A minibinder against lumazine synthase

The starting design was a helical minibinder of 63 residues, whose second and third helices lay against a largely helical surface of bacterial 6,7-dimethyl-8-ribityllumazine synthase. All structures and effects on binding described here were predicted by computer, and none was measured in a laboratory.

Target sequence: MARVIAARLDATSHRYAIVVSRFNEFITGKLLSGAIDALVRHGANESDITQVWTPGAWELPLAAQKLAGAGGVDGVIALGCVIRGATPHFDYIAAEVAKGLAQASMSTGVPISFGVLTTDSLEQAVERAGSKAGNKGADAALAAIEMVNLLRTLSSDAAR

Starting binder sequence: SPEERAAIERLEARLRREGYPPDFLDEFMRMAAEQGLPDEMMIDVLESMLENHLARKRWEAQQ

Modelled complex:
Amino acid sequence: MARVIAARLDATSHRYAIVVSRFNEFITGKLLSGAIDALVRHGANESDITQVWTPGAWELPLAAQKLAGAGGVDGVIALGCVIRGATPHFDYIAAEVAKGLAQASMSTGVPISFGVLTTDSLEQAVERAGSKAGNKGADAALAAIEMVNLLRTLSSDAAR
Amino acid sequence: SPEERAAIERLEARLRREGYPPDFLDEFMRMAAEQGLPDEMMIDVLESMLENHLARKRWEAQQ
């Protein structure tokens, strides 16, 4: 008999930090709006959501680790946008941000969801920062809700 | 369309009047023109920029 452990998308009484990069804010602002909407639609109060702005995506892991480690949030949502340009820095920034966020989550034990767009064009970024049905920020918020609840379940089941 | 272009012009002017950082606005307008972003997507982004900017100003005024 397979045992299935799955969490519900219920953010009631959750506390979140959203760490959002200012670089490409015309996209990340849309990601932020999508994330907040998703959290509130699933039961979070806006007063329990803290917005933290970083200069760019590069700074997201350090800020997320600091917020996750402080003990005041149930989850962190990291939002950024990197659009491919003429330099090789795009690939390094995207990879280092993803690795840094994963390491911050593992080291703190706090879910840190990945809402960083890495696209080849502005149009692709706009498309993925669109309405509630197609917003990467909203998707990151939903992942955070599920992970917060999943980890709570795993912690109580571990006592068995 | 001419209606959409007029909306873009009004949104850009409004953002400048409200003190939106001109460097950020100019960068978006440049990228959108260079990449041929459809007018309806430009309007969507500009409206979001304005809404977020006005919300930030309200928050700052309450501090």
């Amino acid at each position: 008999m397979a045992r299935v452990i799955a969490a519900r998308l219920d953010a009631t009484s959750h506390r979140y930090a959203i760490v959002v990069s200012r670089f490409n804010e015309f996209i990340t602002g849309k990601l932020l709006s999508g994330a907040i909407d998703a959290l509130v639609r699933h039961g979070a109060n806006e007063s329990d959501i803290t917005q933290v702005w970083t200069p760019g995506a590069w700074e997201l892991p350090l800020a997320a680790q600091k917020l996750a480690g402080a003990g005041g949030v149930d989850g962190v949502i990291a939002l950024g946008c990197v659009i491919r340009g003429a330099t090789p820095h795009f690939d390094y920034i995207a990879a280092e941000v993803a690795k840094g966020l994963a390491q911050a989550s593992m080291s703190t034990g706090v879910p840190i969801s990945f809402g960083v767009l890495t696209t080849d064009s502005l149009e692709q970024a706009v498309e993925r920062a669109g309405s509630k049905a197609g917003n990467k920020g909203a998707d990151a918020a939903l992942a955070a809700i599920e992970m917060v609840n999943l980890l709570r379940t795993l912690s109580s089941d571990a006592a068995r | 369309s001419p209606e959409e272009r007029a909306a873009i012009e009004r949104l850009e002017a409004r953002l400048r009047r409200e003190g939106y950082p001109p460097d950020f606005l100019d960068e978006f307008m440049r990228m959108a023109a260079e990449q041929g972003l459809p007018d309806e997507m430009m309007i969507d982004v500009l409206e979001s920029m304005l809404e977020n900017h006005l919300a930030r100003k309200r928050w700052e005024a309450q501090q």

The binder's Phe28 and Met31 spanned the target's Phe26 and Leu122, while its Val45 and Met49 met Phe26 from the third helix. Its Leu37 and Met41 covered the target's Glu123 and Val126, and its Phe24 rested against Arg22 and Glu25. Among the polar contacts, the binder's Asp44 and Arg56 formed salt bridges with the target's Lys30 and Glu25, respectively, and its Gln35 and Asn52 hydrogen-bonded to the backbone of Leu122 and Gly29. Each candidate was compared with the reference, the best design up to that point.

The first candidate, F24Q/M31Q, left predicted binding essentially unchanged. The binder's Gln24 only grazed the target's Arg22, Glu25 and Phe26, while Gln31 traded methionine's contacts with Phe26 and Leu122 for a hydrogen bond to the target's Asn24. Either the two hydrophobic side chains had contributed little, or gains and losses cancelled. The starting design remained the reference.

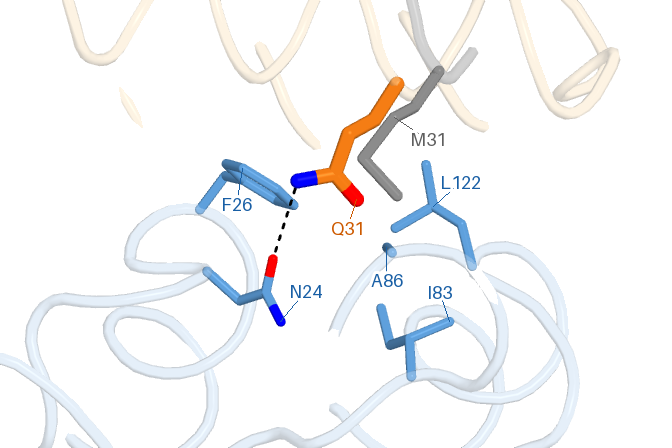
M31Q beside the target's Asn24, Phe26 and Leu122, with the old side chain in gray, the new one in orange and target residues in blue. Dashes in these pictures mark polar contacts in a single prediction; only those that persist from model to model count as bonds in the text.

With S48D/N52E, predicted binding was much weaker. The binder's Ser48 had lain against the target's Lys30, and Asn52 had bonded to the backbone of Gly29, but the candidate could not be placed reliably. An acid near lysine might look attractive, yet carboxylates are costly to strip of water, and glutamate cannot donate a hydrogen bond as asparagine does. Either mutation could have been responsible.

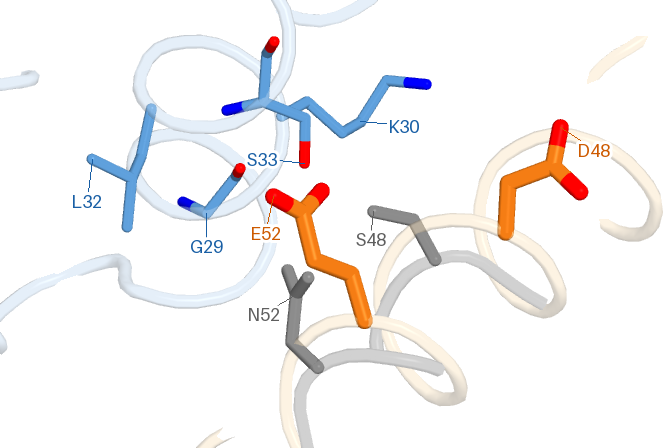
S48D and N52E, overlaid on the reference pose, near the target's Gly29, Lys30 and Ser33.

F24G made predicted binding much stronger. The binder lost its ring against the target's Arg22 and Glu25, and the glycine merely brushed Phe26. Since this was a lone mutation, the gain belonged to position 24. A bulky ring at this charged edge may have hindered the seating of the rest of the binder, so that its contacts cost more than they returned. This candidate became the reference.

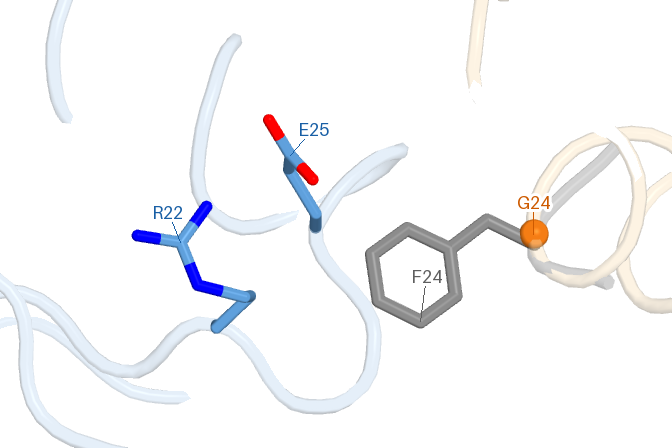
F24G next to the target's Arg22 and Glu25.

Predicted binding was stronger again for M49A/N52R. The binder's Ala49 still touched the target's Phe26, and Arg52 lay against Gly29, giving up the hydrogen bonds that asparagine had made to Gly29 and Ser33. The binder's Tyr20, Leu25 and Leu46 also came into contact with Phe26. Shortening residue 49 may have let these neighbors close around the ring, although the two mutations were not tested separately. Both were carried forward.

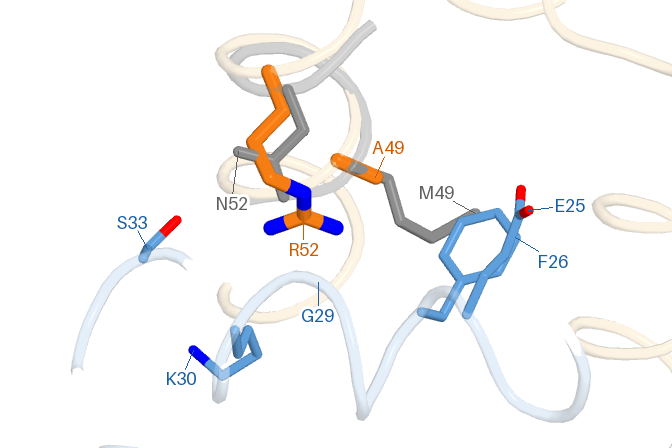
M49A and N52R with the target's Phe26, Gly29 and Ser33.

A33E produced no appreciable change in predicted binding. Neither alanine nor glutamate at this position in the binder's second helix made lasting contact with the target, which probably explains why the added charge was tolerated. The mutation was not kept.

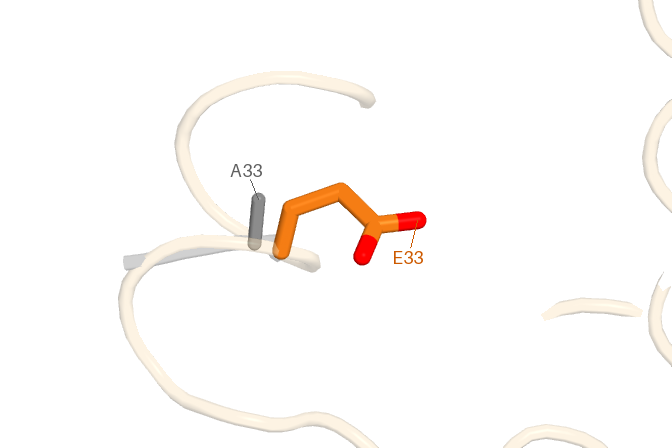
A33E, with no target residue near enough to be shown.

For F28M/Q35W, predicted binding was far weaker. The binder's Phe28 had bridged the target's Phe26 and Leu122, and Gln35 had bonded to the backbone of Leu122. No dependable binding geometry emerged for the candidate. Replacing a central ring with a flexible chain could have loosened the packing, and tryptophan could have crowded the backbone that glutamine had reached.

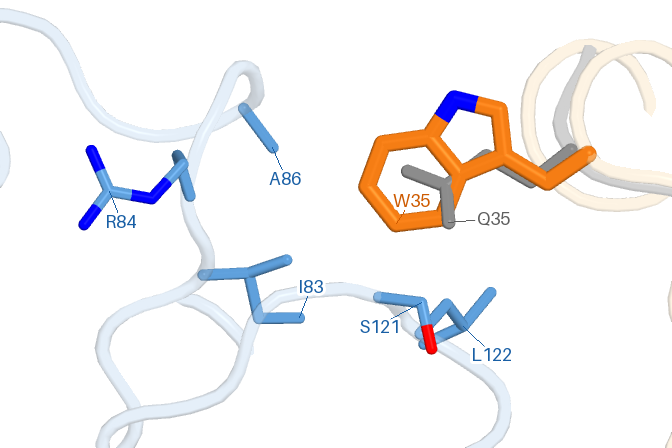
Q35W near the target's Ile83, Ser121 and Leu122.

The pair F28Y/L37Q weakened predicted binding greatly. The binder's Tyr28 preserved the contacts with the target's Phe26 and Leu122, but Gln37 retained only Leu122, where leucine had also covered Glu123 and Val126. A polar amide was plausibly a poor substitute on this largely nonpolar patch. The added hydroxyl at position 28 may have carried a cost as well.

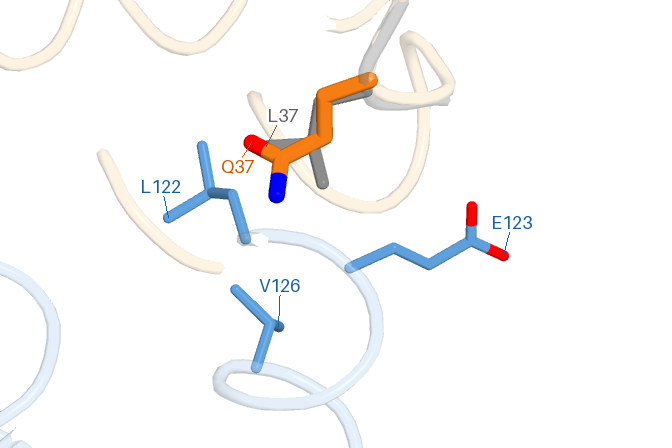
L37Q against the target's Leu122, Glu123 and Val126.

Y20I/A49Y gave about the same predicted binding as the reference. The binder's Tyr20 had hydrogen-bonded to the target's Glu25 and leaned against both Glu25 and Phe26, whereas isoleucine only skimmed Phe26. Meanwhile the new Tyr49 reached both of those target residues. One tyrosine may have compensated for the other, so a small residue at position 49 was evidently not the only workable arrangement. The reference was retained.

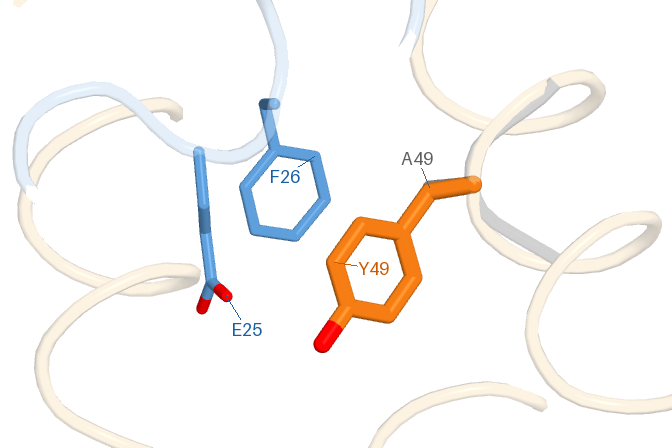
A49Y beside the target's Glu25 and Phe26.

A32M/R52Q led to much weaker predicted binding, with no well-defined pose. In the reference, the binder's Ala32 had sat just within reach of the target's Leu122, and Arg52 had rested on Gly29. There may have been too little room for methionine beside Leu122, or glutamine may have covered Gly29 less well than arginine.

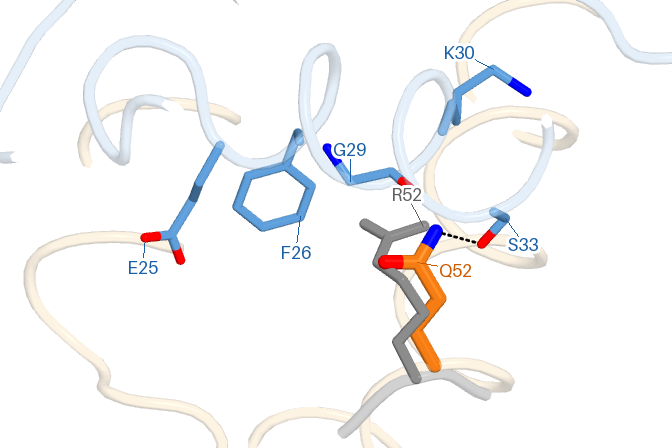
R52Q near the target's Glu25, Gly29 and Ser33.

Predicted binding also fell steeply with G24D/A49M. The binder's Gly24 and Ala49 had both bordered the target's Phe26, but the candidate's placement was too uncertain to assign new contacts. Methionine had occupied position 49 in earlier designs that bound in the model, so suspicion fell more on Asp24, whose charge could have been repelled by the target's Glu25.

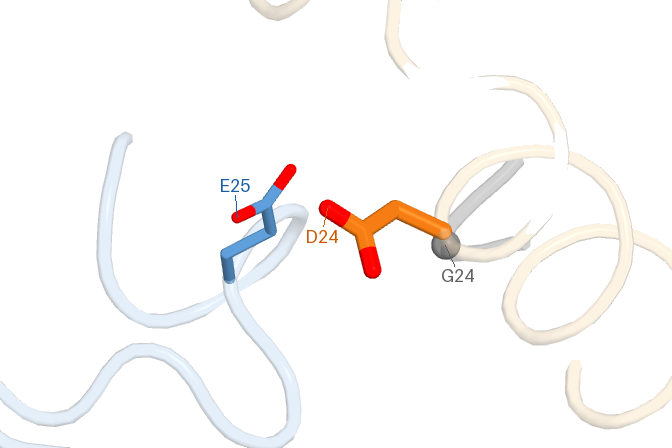
G24D, overlaid on the reference pose, beside the target's Glu25.

With G24Q/M31Q, predicted binding was weaker. The binder's Gln24 made only glancing contact with the target's Arg22, Glu25 and Phe26. Gln31 touched Leu122, as methionine had, without the bond to Asn24 seen earlier. The same two glutamines had been neutral in the first candidate, but there they were compared with a design carrying Phe24. Here they probably forfeited the advantage of glycine.

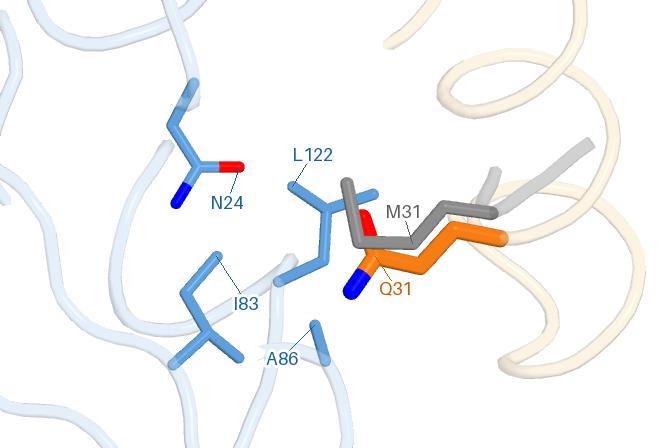
M31Q among the target's Asn24, Ala86 and Leu122.

The combination G24M/Q35V was predicted to bind far more weakly, and its position on the target was unresolved. It returned bulk to the binder's position 24, where glycine had just brushed the target's Phe26. It also removed the amide through which Gln35 had bonded to the backbone of Leu122, substituting a branched side chain less suited to a helix. Either change could have contributed.

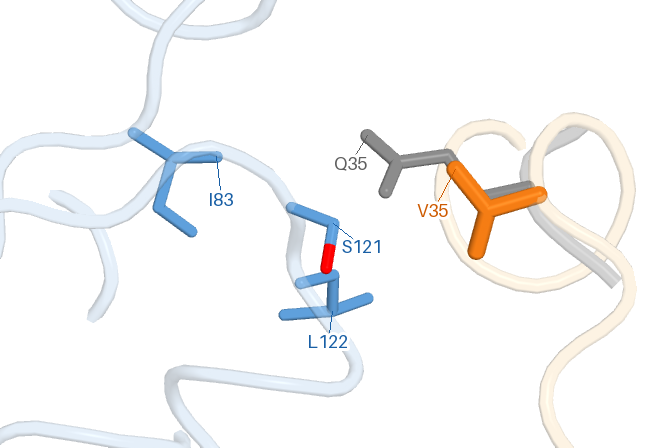
Q35V near the target's Ile83, Ser121 and Leu122.

L25F/P38V likewise gave much weaker predicted binding. The binder's Leu25 had touched the target's Phe26, and Pro38 had touched Glu123, but the model found no convincing arrangement for the candidate. A larger residue may have overfilled the space around Phe26, while the loss of proline may have relaxed the loop joining the two binding helices.

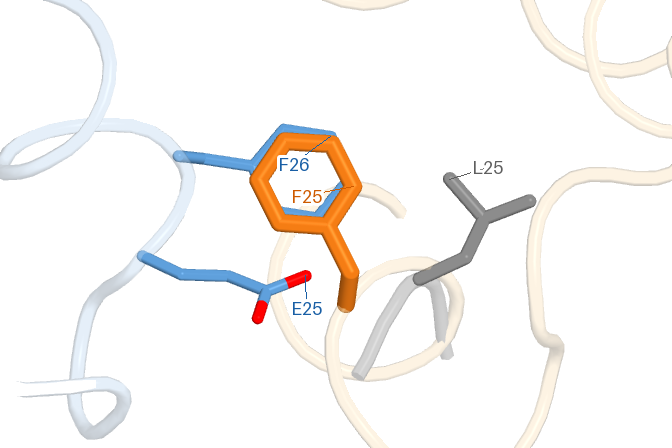
L25F, overlaid on the reference pose, beside the target's Glu25 and Phe26.

A large drop in predicted binding followed L37Y/R52Q. The binder's Leu37 had fitted against the target's Leu122, Glu123 and Val126, and Arg52 against Gly29; the replacements could not be located with confidence. Tyrosine may have been too large or too polar for leucine's place. However, R52Q had also appeared in an earlier candidate with much weaker predicted binding, and could have accounted for both results.

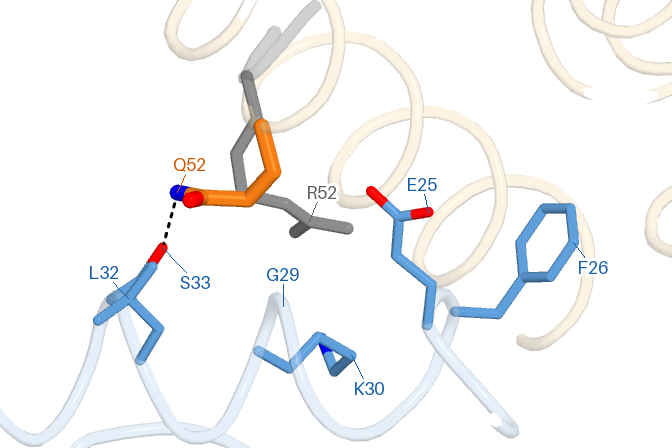
R52Q alongside the target's Gly29, Lys30 and Ser33.

L15I/M31Y strengthened predicted binding. The binder's residue 15, in the first helix, had no persistent target contact in either form. Tyr31 kept methionine's contact with the target's Leu122 and extended to Ala86. Elsewhere in the binder, Gln35 stayed against Leu122 but lost its backbone hydrogen bond, and Leu46 no longer touched Phe26. The broader reach of the aromatic ring was the likelier source of the gain, though an indirect effect of Ile15 could not be excluded. This candidate became the reference.

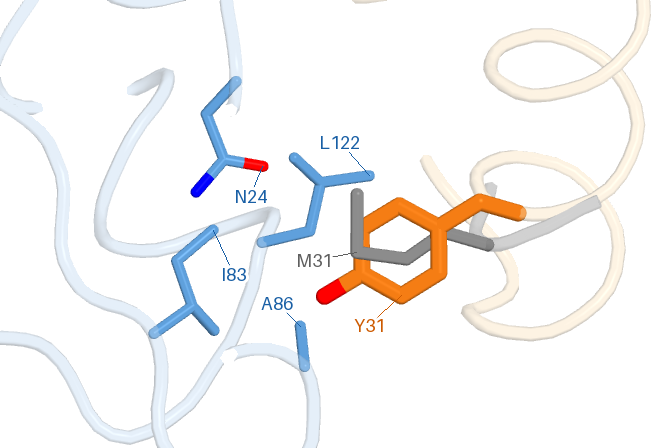
M31Y with the target's Ile83, Ala86 and Leu122.

For F28Y/E40M, predicted binding was weaker. The binder's Tyr28 held on to the target's Phe26 but lost Leu122, and the neighboring Tyr31 lost Ala86. Residue 40 stayed clear of the target before and after. Together with the earlier F28Y candidate, this suggested that a hydroxyl was unwelcome in the hydrophobic center, although F28Y was never tested alone.

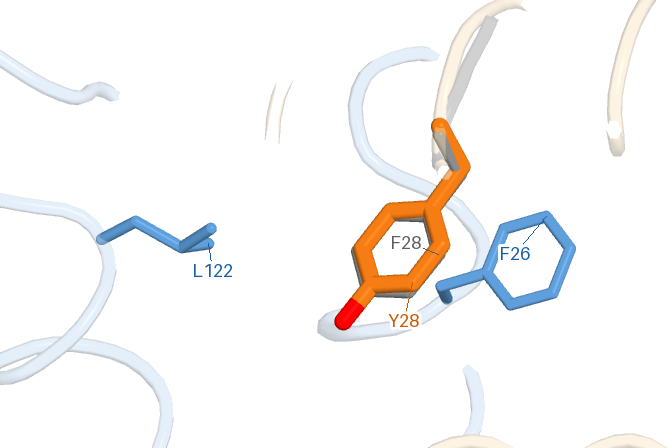
F28Y by the target's Phe26 and Leu122.

Predicted binding held level with R56W. The binder's Arg56 had formed a salt bridge with the target's Glu25 in the starting design, but by this stage it had no consistent target contact, and tryptophan made none either. There was apparently little to lose or gain here, and the reference stood.

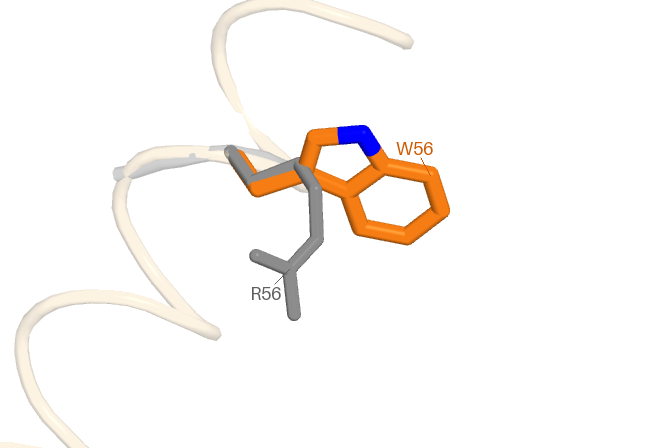
R56W, with no target residue close enough to appear.

E40L/R52F lowered predicted binding. The binder's residue 40 again remained off the interface, while Phe52 touched the target's Trp53 in place of arginine's contact with Gly29. The new aromatic pairing apparently did not make up for what was lost, though removing the charge at position 40 could also have mattered.

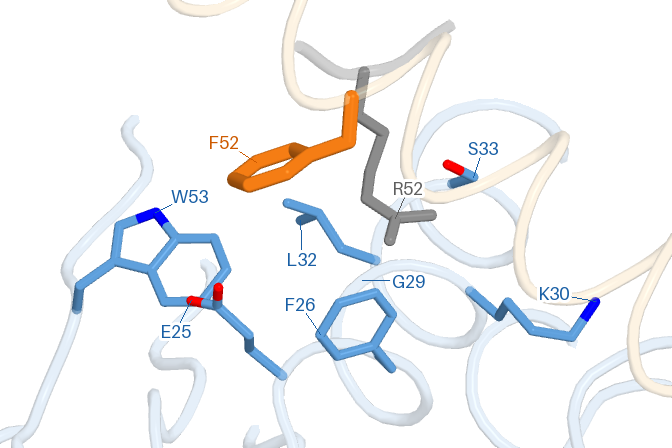
R52F near the target's Gly29, Ser33 and Trp53.

With A32Y/R52Y, predicted binding was far weaker, and no reliable complex was obtained. Large rings replaced both the binder's Ala32, at the edge of the target's Leu122, and its Arg52, over Gly29. Since phenylalanine at position 52 had still allowed a defined pose, crowding at position 32 was a reasonable suspect, in keeping with the earlier candidate carrying A32M.

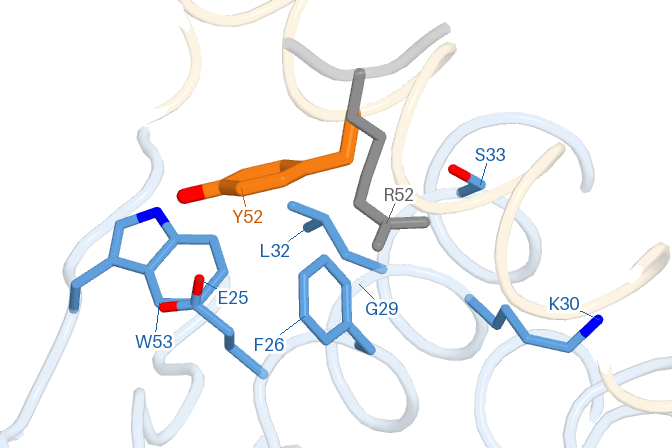
R52Y near the target's Gly29, Ser33 and Trp53.

The best design overall carried L15I/F24G/M31Y/M49A/N52R. Its predicted binding was much stronger than that of the starting design, and its interface was modelled with confidence.

Final binder sequence: SPEERAAIERLEARIRREGYPPDGLDEFMRYAAEQGLPDEMMIDVLESALERHLARKRWEAQQ

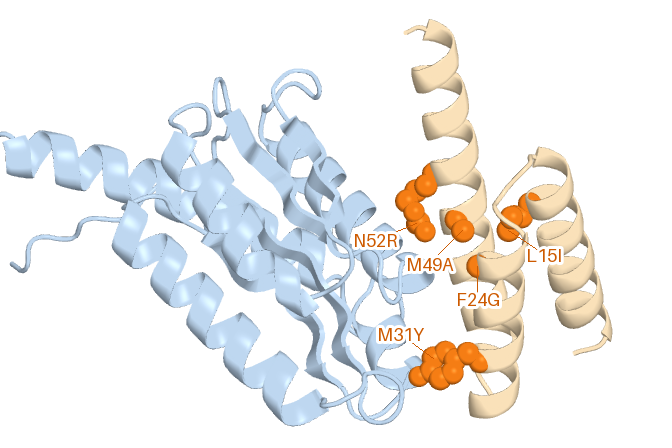
The final complex, with the target in pale blue, the binder in pale orange and side chains that differ from the start as orange spheres.

The predictions favored a binder that enclosed the target's Phe26 and Leu122 in closely fitted, largely nonpolar side chains. The binder's Phe28 bridged the two, with Tyr20, Leu25, Val45 and Ala49 around Phe26, and Tyr31, Gln35 and Leu37 around Leu122. The ring at position 31 also reached the target's Ala86. Aliphatic residues at binder positions 37 and 41, with Pro38 between them, covered the patch around the target's Glu123 and Val126. At the margins, the favored design paired its Tyr20 with the target's Glu25 and its Asp44 with Lys30, and laid Ser48 against Lys30 and Arg52 against Gly29.

The clearest preference was for glycine over phenylalanine at binder position 24, beside the target's Arg22 and Glu25. Other warnings came from paired mutations and were less certain. The predictions disfavored other side chains at position 24, bulk at 25 and 32, replacement of Phe28, Gln35, Leu37 or Pro38, acids at 48 and 52, and glutamine or aromatic rings in place of Arg52. Changes at positions 33 and 56, which lay off the interface when tested, made little difference to predicted binding.